# Reading a nanobody interface: which swaps does this target accept?

An aspartate on one of the target's strands is held by two binder arginines at once, each through a salt bridge. It is the most distinctive feature of this site, and a good place to start asking what each binder residue contributes.

The target is a DUF6985 domain-containing protein from Treponema. The binder is a nanobody, a single antibody domain that makes most of its contacts through three loops, CDR1, CDR2 and CDR3. Everything here, structures and outcomes alike, comes from computer prediction; nothing was measured in a laboratory.

Target sequence: MAADFRKTDRRWETKIVLEDWSSFFGNPVEVNVILDKKVETVQDKHLHTFEYLKNNQKQILKSILEKIFSEYKNLQEQYGYDKYDKPEYMPDIDSTEELKDLIDLLRVYILNVEKNNLCYIGFEFACKWDDEHGLGFMTHETKIVEMGDTDSAFCSWIAEEDCKNEG

Starting binder sequence: EVQLVESGGGLVQAGGSLRLSCVASGISLSDGRMAWYRQPPGNERDWVATIFIIFIRYADSVKGRFTVSRDNAKNTLYLQMNSLEPEDTATYYCWDQENSIWGQGTLVTVSS

The predicted pose of the binder on its target:
Amino acid sequence: MAADFRKTDRRWETKIVLEDWSSFFGNPVEVNVILDKKVETVQDKHLHTFEYLKNNQKQILKSILEKIFSEYKNLQEQYGYDKYDKPEYMPDIDSTEELKDLIDLLRVYILNVEKNNLCYIGFEFACKWDDEHGLGFMTHETKIVEMGDTDSAFCSWIAEEDCKNEG
Amino acid sequence: EVQLVESGGGLVQAGGSLRLSCVASGISLSDGRMAWYRQPPGNERDWVATIFIIFIRYADSVKGRFTVSRDNAKNTLYLQMNSLEPEDTATYYCWDQENSIWGQGTLVTVSS
Repeated sequence: MAADFRKTDRRWETKIVLEDWSSFFGNPVEVNVILDKKVETVQDKHLHTFEYLKNNQKQILKSILEKIFSEYKNLQEQYGYDKYDKPEYMPDIDSTEELKDLIDLLRVYILNVEKNNLCYIGFEFACKWDDEHGLGFMTHETKIVEMGDTDSAFCSWIAEEDCKNEG
Repeated sequence: EVQLVESGGGLVQAGGSLRLSCVASGISLSDGRMAWYRQPPGNERDWVATIFIIFIRYADSVKGRFTVSRDNAKNTLYLQMNSLEPEDTATYYCWDQENSIWGQGTLVTVSS
């Protein structure tokens, strides 16, 4: 299906159903895709990036889950939940599969910043261990550019810095 | 025994409201993922809404008319349904991801 962006307030939006993500979470992943606030007119690069997301969603999810898993022990130490709260908010996990119980996708962002005719994509999650600051990712293609709080999902300077570093 | 039991269904005229409850027993509800689904007569089960922590996602067909809430102290998940339409006629089920369980369902019939 071709993307049908509509302008709401000051931003272009559409909906996406991520069927491979829905299979992972065991529940439909149907969320808003929001274009960068700097976008005045929807361009081919935004539409191409939307299709890229649909067609590569499985690989992108795998990259995100592996990044969370690789950082998880360090995050457990930083949050420091005690033995009564840890099982609820940040239990030990042995695989990326167990992350399905700990996070939920809230929104997707397509930035105006691009590299090789493909825009950067941000992913905003709720997570059980930090409902105040959340969890965010900036990606390009299937690569994780940054993992952080929700700002990492939409702050364009993260993508701009990645472009400068080529790395 | 771990169970989810829905209640609050019934017959209502179009434009009316109902509040469904899903009470958990044998477990304490957490901030984990729970959802409402519905199965219209003769059709597949359709997703209605999902709650995770305090964040709620809705199917487009119910957004603005339905509201989900959860009260962990009462072990209850709620679905407030307003502005009901005949297309909302279905058996409504609650689902808990952590325990991989479904309720038995409660029938909602919306007459024109």

Residues are numbered by simply counting along each chain. The aspartate is the target's D104, and its partners are the binder's R33 (CDR1) and R57 (CDR2). R57 also hydrogen-bonds to the target's N27 and to the backbone of P28. Nearby, the binder's F52 (CDR2) lies against a mostly greasy patch that includes the target's L102, I103 and A126. Each variant below is built on the best design so far and compared with it.

## 1. F52G/F55K

Does the binder bind the target better with F52G/F55K, two swaps in CDR2?

No, it is predicted to bind far worse. F52 lies against the target's L102, I103, D104, A126, C127 and K128, while F55 covers L106 and A126. With both swaps, the model finds no trustworthy way to dock the binder. Glycine has no side chain to fill the place of F52, and lysine brings a charge to a greasy spot, which probably hurts, though the two effects can't be separated. The starting design stays the best so far.

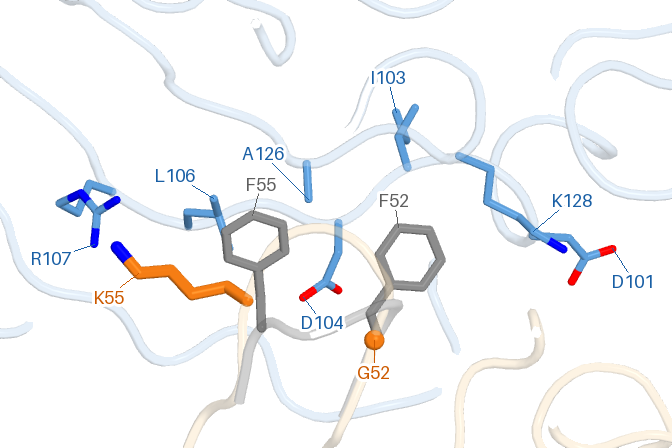
F52G/F55K laid onto the earlier design's pose, with the old side chains gray, the new ones orange and the target's D101, I103, D104, L106, R107, A126 and K128 blue. Dashes in these pictures mark polar contacts in a single prediction; some don't hold up in repeat predictions, and the text doesn't count them.

## 2. A35S/R57G

What is the expected affinity change for the A35S/R57G variant?

A large decrease. A35, in CDR1, only grazes the target's N27. R57, in CDR2, does much more: it hydrogen-bonds to N27 and to the backbone of P28, and forms a salt bridge with D104. No reliable pose remains after the swaps. Glycine can't replace any of those side-chain contacts, which is a likely reason for the loss, although A35S came along too. The best design so far is unchanged.

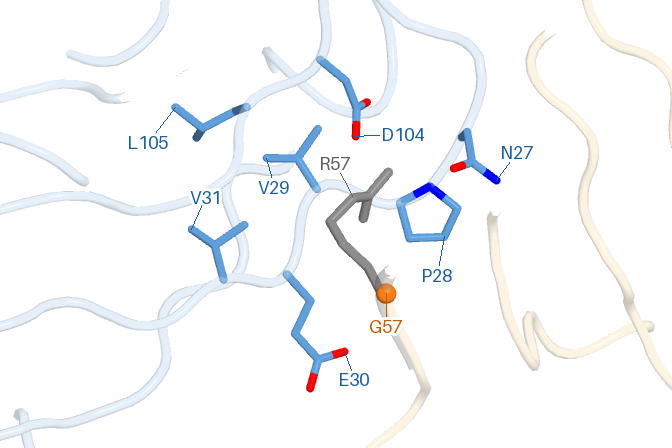
R57G laid onto the earlier design's pose, near the target's N27, P28, V29, E30, V31, D104 and L105.

## 3. D31K/I53G/F55A

If the binder carried D31K/I53G/F55A, would its binding to the target get stronger?

Yes, it is predicted to get stronger. In CDR1, D31 hydrogen-bonds through its backbone to the target's E88, but its negative charge sits close to that same acid. K31 instead lies against Y89. In CDR2, I53 gives up its contacts with C127, K128 and D131, and the smaller A55 keeps L106 but loses A126. Elsewhere, R33 gains contact with F25, R57 reaches the backbone of L105, and D60 forms a backbone hydrogen bond to E30. Removing the clash of like charges at position 31 may help, but no single swap can claim the gain. All three are carried forward.

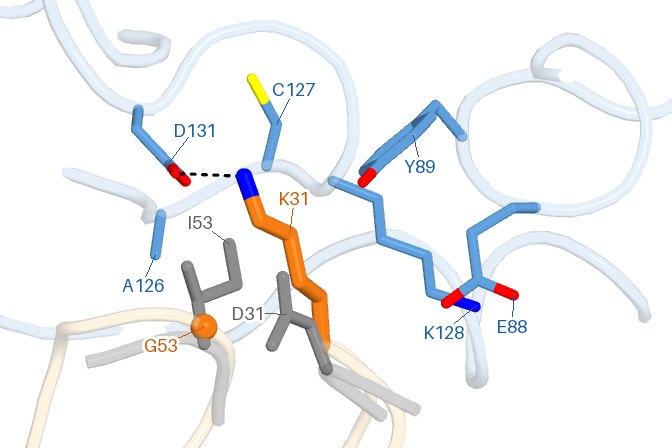
D31K and I53G, with the target's E88, Y89, A126, C127, K128 and D131.

## 4. T50A/Y58K

May I ask you to tell me whether the T50A/Y58K variant binds the target less or more avidly than the best design so far?

Far less avidly, according to the prediction. Both positions are in CDR2. T50 hydrogen-bonds to the target's N27 and rests against it, while Y58 just brushes E30. The variant has no dependable pose. Alanine lacks the hydroxyl that threonine offers, so the N27 hydrogen bond is a plausible casualty. Lysine near an acid looks reasonable on charge alone, yet the pair fails together. Neither swap is kept.

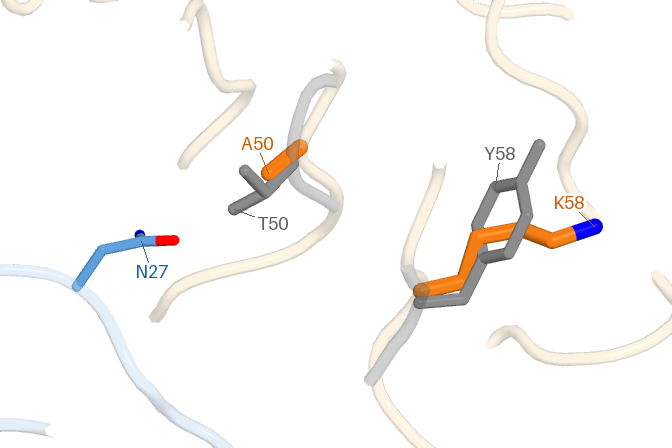
T50A laid onto the earlier design's pose, with the target's N27.

## 5. I54T/W95H

Is the effect of I54T/W95H on affinity positive, negative, or null?

Positive, by prediction. In CDR2, I54 lies against the target's D131, and T54 hydrogen-bonds to it instead. In CDR3, W95 touches N27, but H95 holds no lasting contact with the target. The neighboring E98 now meets D101. A polar threonine probably suits an acid better than a greasy isoleucine does. The loss of tryptophan's contact evidently doesn't cancel the gain, though its own effect is unknown. Both swaps join the best design so far.

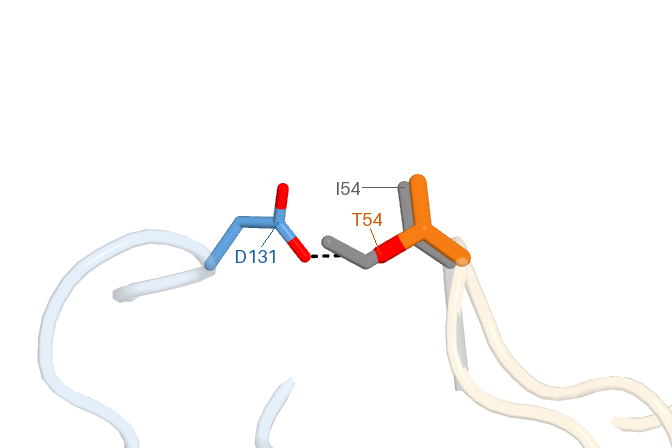
I54T, with the target's D131.

## 6. R33G/F52N

Does the binder bind the target better with R33G/F52N?

No, far worse is the prediction. R33, in CDR1, touches the target's F25 and N27, hydrogen-bonds to the backbone of K100 and I103, and pairs with D104. F52, in CDR2, covers a run from D101 to D104 along with A126, C127 and K128. Once both are replaced, the modelled complex can't be trusted. Glycine has no charge for D104, and asparagine is smaller and more polar than phenylalanine, so both swaps plausibly contribute. The earlier residues stay.

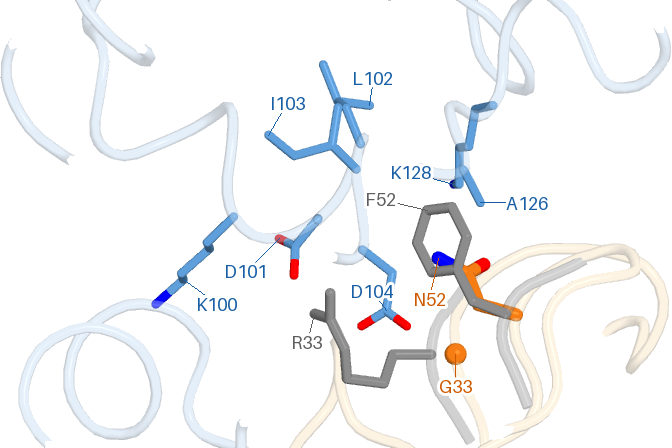
R33G and F52N laid onto the earlier design's pose, with the target's K100, D101, L102, I103, D104, A126 and K128.

## 7. A55I/A59K

What is the expected affinity change for the A55I/A59K variant?

A large decrease. Both swaps are in CDR2, where A55 rests against the target's L106 and A59 has only a fleeting contact with E30. The variant yields no believable pose. The contacts don't explain why: isoleucine is greasy like L106, and lysine is opposite in charge to E30, so either might have looked promising. The best design so far keeps both alanines.

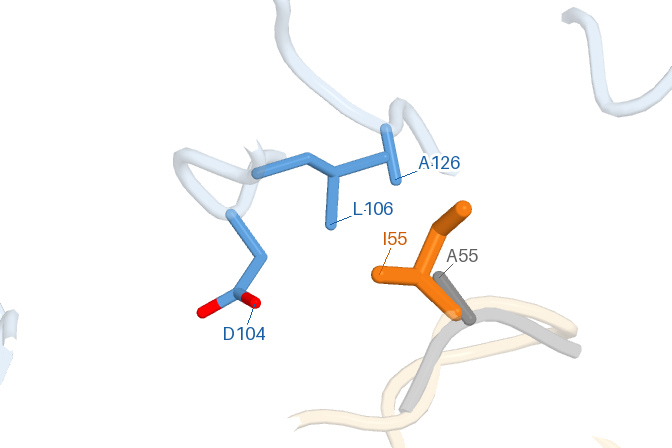
A55I laid onto the earlier design's pose, with the target's D104, L106 and A126.

## 8. S30G/Q97S

If the binder carried S30G/Q97S, would its binding to the target get stronger?

Yes, the model expects stronger binding. S30, in CDR1, has no lasting contact with the target, and G30 merely skims E88. Q97, in CDR3, hydrogen-bonds to the backbone of F25 and touches G26; S97 does neither. T54 also loses its hydrogen bond to D131, and D60 its backbone bond to E30. In return, K31 now touches K128 and forms a salt bridge with D131. That new pairing of opposite charges may outweigh the losses, but the contacts don't show which swap brought it about. Both are carried forward.

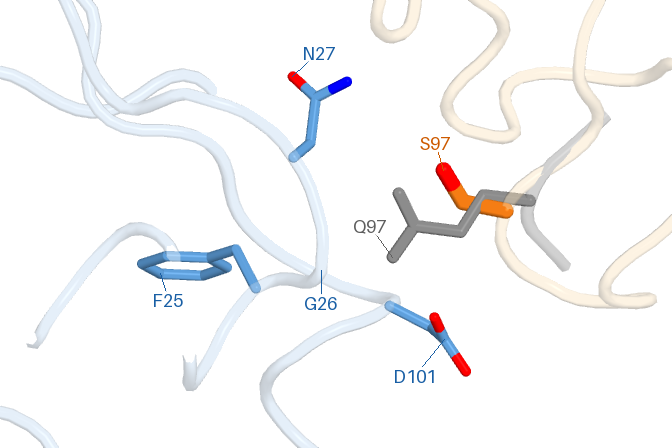
Q97S, with the target's F25, G26, N27 and D101.

## 9. K31D/R57H

May I ask you to tell me whether the K31D/R57H variant binds the target less or more avidly than the best design so far?

Far less avidly, as modelled. K31 in CDR1 touches the target's E88, Y89 and K128, hydrogen-bonds to E88 through its backbone, and pairs with D131. R57 in CDR2 still holds N27, P28 and D104. No secure pose survives. Aspartate puts a negative charge back among the target's acids, a likely penalty, but the change at R57 could be just as costly. Both original residues are retained.

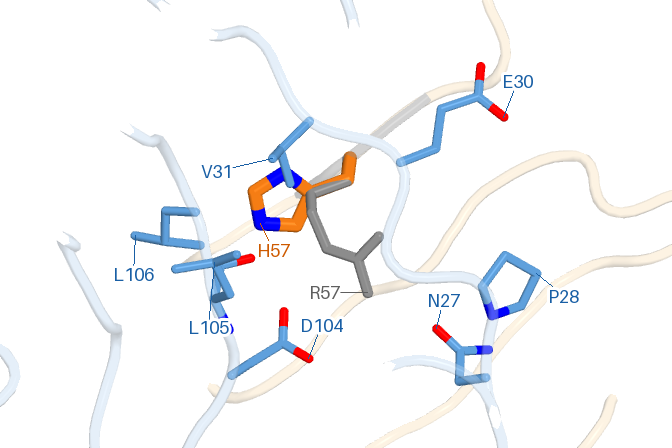
R57H laid onto the earlier design's pose, with the target's N27, P28, E30, V31, D104, L105 and L106.

## 10. L29V/K31D

Is the effect of L29V/K31D on affinity positive, negative, or null?

Strongly negative, by prediction. Both swaps are in CDR1. L29 has no steady contact with the target, and neither does V29. This time the binder is modelled in a different pose: D31 hydrogen-bonds through its backbone to the target's R11, with its charge near two acids, D9 and E13. The salt bridge from K31 to D131 is gone. Losing that opposite-charge pairing may loosen the original arrangement, though L29V could also play a part. K31 remains in the best design so far.

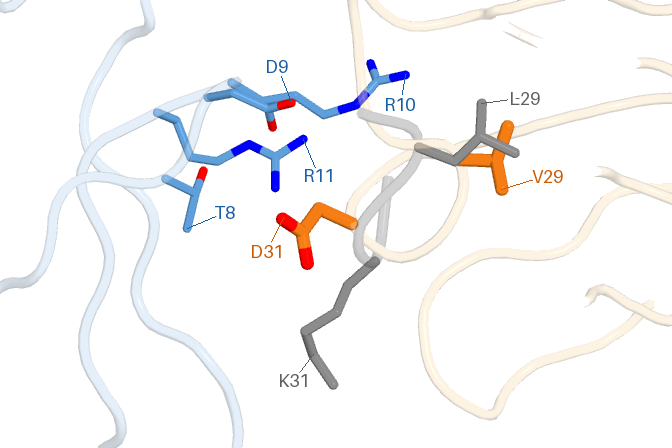
L29V/K31D, with the old binder laid onto the new pose, near the target's T8, D9, R10 and R11.

## 11. K31D/G32T/R57I

Does the binder bind the target better with K31D/G32T/R57I?

No, it is predicted to do far worse. In CDR1, K31 makes its contacts with the target's E88, Y89, K128 and D131, while its neighbor G32 only skirts E88 and K128. In CDR2, R57 holds N27, P28 and D104. The combination leaves the model without a credible pose. Isoleucine can neither form a salt bridge with D104 nor offer side-chain hydrogen bonds, a probable part of the loss. None of the three is adopted.

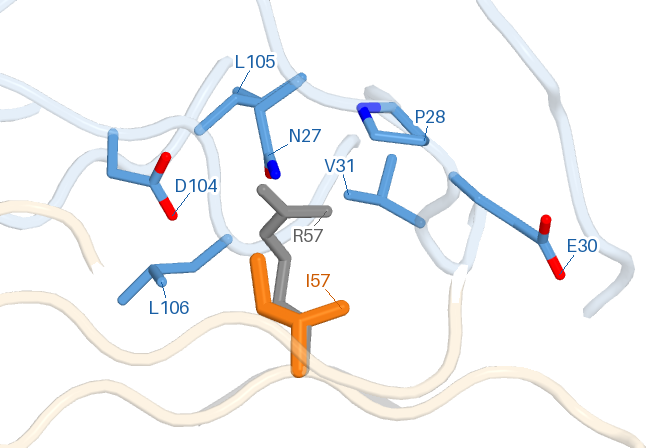
R57I laid onto the earlier design's pose, with the target's N27, P28, E30, V31, D104, L105 and L106.

## 12. G32A/T50V/F52N

What is the expected affinity change for the G32A/T50V/F52N variant?

A large decrease. G32 has slight contact with the target's E88 and K128, T50 hydrogen-bonds to N27, and F52 covers the patch from D101 to D104 and on to K128. The docked arrangement is no longer convincing. Valine is close to threonine in size but has no hydroxyl, and asparagine gives up an aromatic ring, so losses at both CDR2 positions are plausible. The best design so far stands.

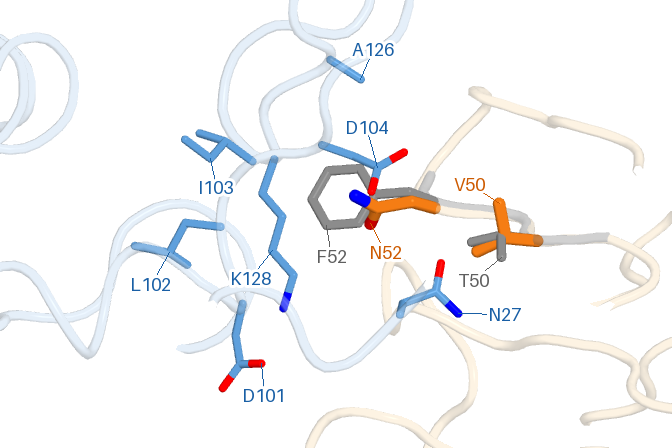
T50V and F52N laid onto the earlier design's pose, with the target's N27, D101, L102, I103, D104, A126 and K128.

## 13. F52D/R57Y

If the binder carried F52D/R57Y, would its binding to the target get stronger?

No, it is expected to weaken greatly instead. Both swaps are in CDR2. F52 touches the target's D101 and D104 as well as its greasy neighbors, and R57 pairs with D104. The variant gives no pose worth relying on. Aspartate adds a negative charge near two acids, while tyrosine takes away a positive one, so both probably work against binding. F52 and R57 stay.

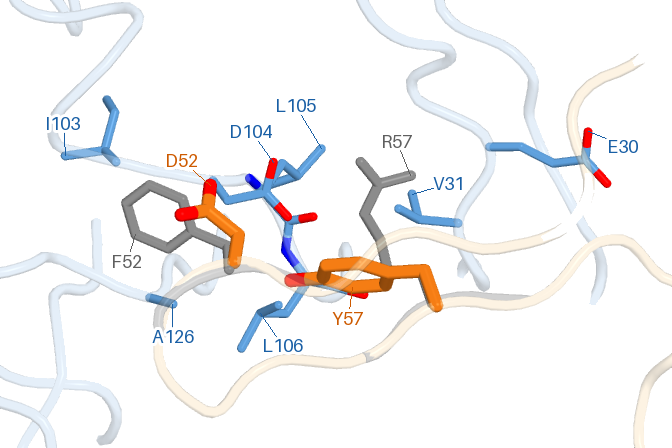
F52D and R57Y laid onto the earlier design's pose, with the target's E30, V31, I103, D104, L105, L106 and A126.

## 14. R57K/E98R

May I ask you to tell me whether the R57K/E98R variant binds the target less or more avidly than the best design so far?

Far less avidly, the model predicts. R57 has its usual contacts with the target's N27, P28 and D104. E98, in CDR3, touches D101 despite their like charges and forms a salt bridge with K128. Neither new residue gives a well-defined contact. Lysine keeps the positive charge at position 57, so charge alone may not be enough there, while arginine at 98 would face K128 with the same charge. The design to beat is unchanged.

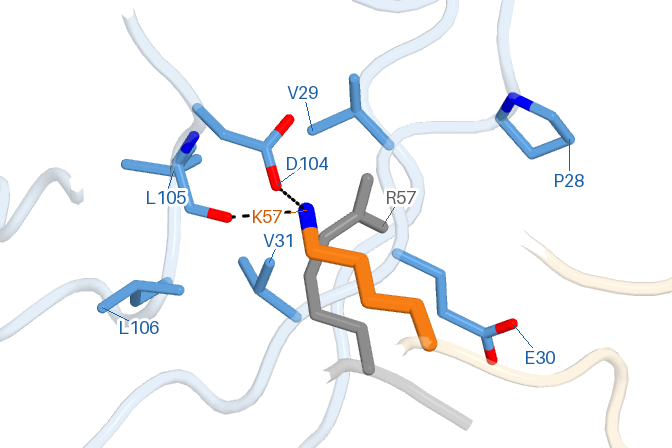
R57K, with the target's P28, V29, E30, V31, D104, L105 and L106.

## 15. R33F/A55N

Is the effect of R33F/A55N on affinity positive, negative, or null?

Strongly negative, by prediction. R33 in CDR1 touches the target's F25 and N27, bonds to the backbone of K100 and I103, and pairs with D104. A55 in CDR2 sits against L106. No firm pose is left. Phenylalanine might still meet F25, but it can't pair with an acid, which is a likely cost. Asparagine beside a leucine may be a poor match too. Both swaps are dropped.

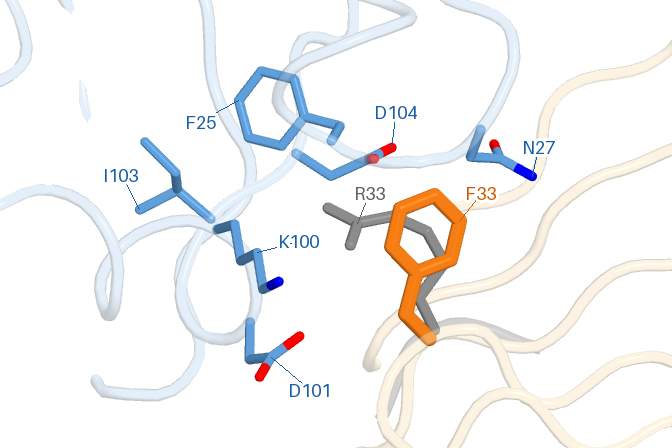
R33F laid onto the earlier design's pose, with the target's F25, N27, K100, D101, I103 and D104.

## 16. G32D/R57P/E98V

Does the binder bind the target better with G32D/R57P/E98V?

No, the prediction is far worse. G32 lies at the edge of contact with the target's E88 and K128, R57 holds N27, P28 and D104, and E98 pairs with K128. With all three replaced, the model offers no solid pose. Proline and valine are uncharged, so neither can keep the salt bridge made at its position, a likely source of the loss. The three earlier residues remain.

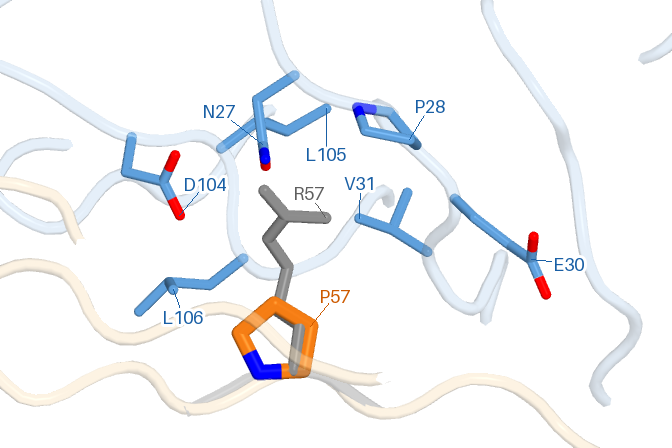
R57P laid onto the earlier design's pose, with the target's N27, P28, E30, V31, D104, L105 and L106.

## 17. G32R/A55R

What is the expected affinity change for the G32R/A55R variant?

A decrease, though not a collapse. This variant keeps clear contacts. R32 still only grazes the target's K128. R55 touches L106 and A126 and hydrogen-bonds to the backbone of D131, but its charge lies close to that of R107. R33 gains contact with D104, while K31 loses its contact with E88. Like charges at R55 and R107 may offset the added contacts, so more contact needn't mean better predicted binding. The best design so far keeps G32 and A55.

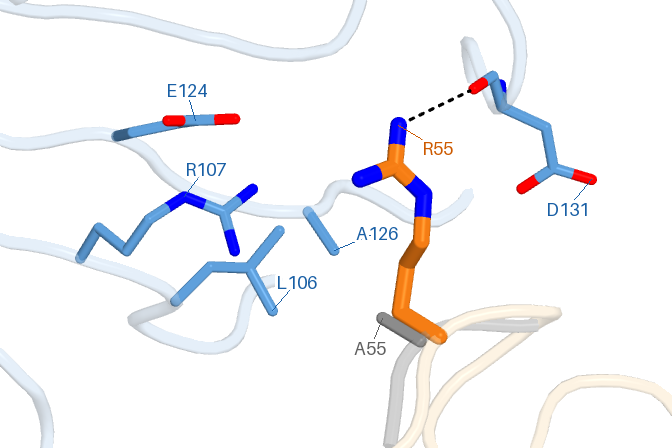
A55R, with the target's L106, R107, E124, A126 and D131.

## 18. G30R/R33K/T50P

If the binder carried G30R/R33K/T50P, would its binding to the target get stronger?

No, it is predicted to weaken greatly instead. G30 hardly meets the target's E88, R33 holds F25, N27, K100, I103 and D104, and T50 hydrogen-bonds to N27. The variant has no pose to count on. Lysine keeps the charge of R33 but has fewer groups for hydrogen bonding, and proline lacks threonine's hydroxyl; either could contribute. None of the swaps is kept.

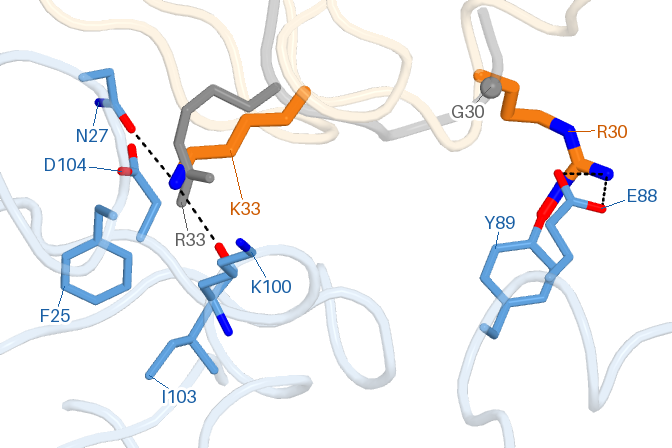
G30R and R33K, with the target's F25, N27, E88, Y89, K100, I103 and D104.

## What does this target want from a binder?

The overall best is the design reached with S30G/Q97S. It also carries D31K, I53G, F55A, I54T and W95H, and is predicted to bind far better than the starting design.

Final binder sequence: EVQLVESGGGLVQAGGSLRLSCVASGISLGKGRMAWYRQPPGNERDWVATIFGTAIRYADSVKGRFTVSRDNAKNTLYLQMNSLEPEDTATYYCHDSENSIWGQGTLVTVSS

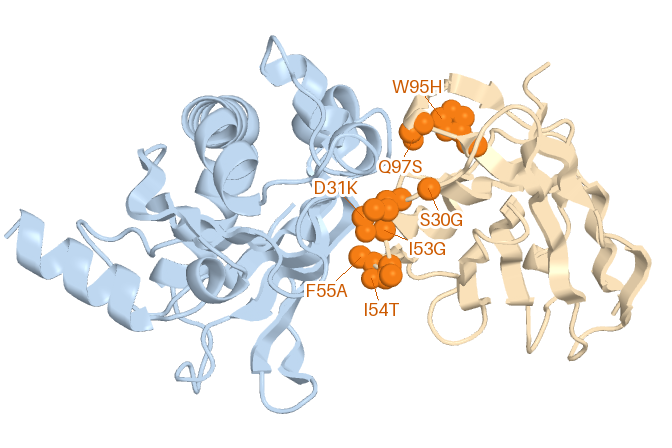
The whole final complex, with the target pale blue, the binder pale orange and the side chains that differ from the start shown as orange spheres.

The predictions favor arginine at binder positions 33 and 57, where it serves the target's D104 and N27 together with nearby backbone. Every replacement tried at either position, lysine included, came out far worse, but always alongside another swap. They also favor a large aromatic residue at 52 against the patch around L102, I103 and A126; glycine, asparagine and aspartate all appeared in failing variants. Threonine at 50, facing N27, has the same kind of support: alanine, valine and proline all fared badly in company.

At position 31, a positive side chain seems to suit the acids E88 and D131, and each return to aspartate was in a much weaker variant. At 98, an acid facing K128 looks worth keeping, on thinner evidence. Position 55 appears to prefer a small residue beside L106, although a phenylalanine stood there at the start and no swap there was tested alone.

Not every contact is worth defending: the best design gave up those of I53, W95 and Q97. What the predictions advise against is spending the arginines, the aromatic at 52 or the threonine at 50, putting negative charge near the target's acids, or placing positive charge near R107.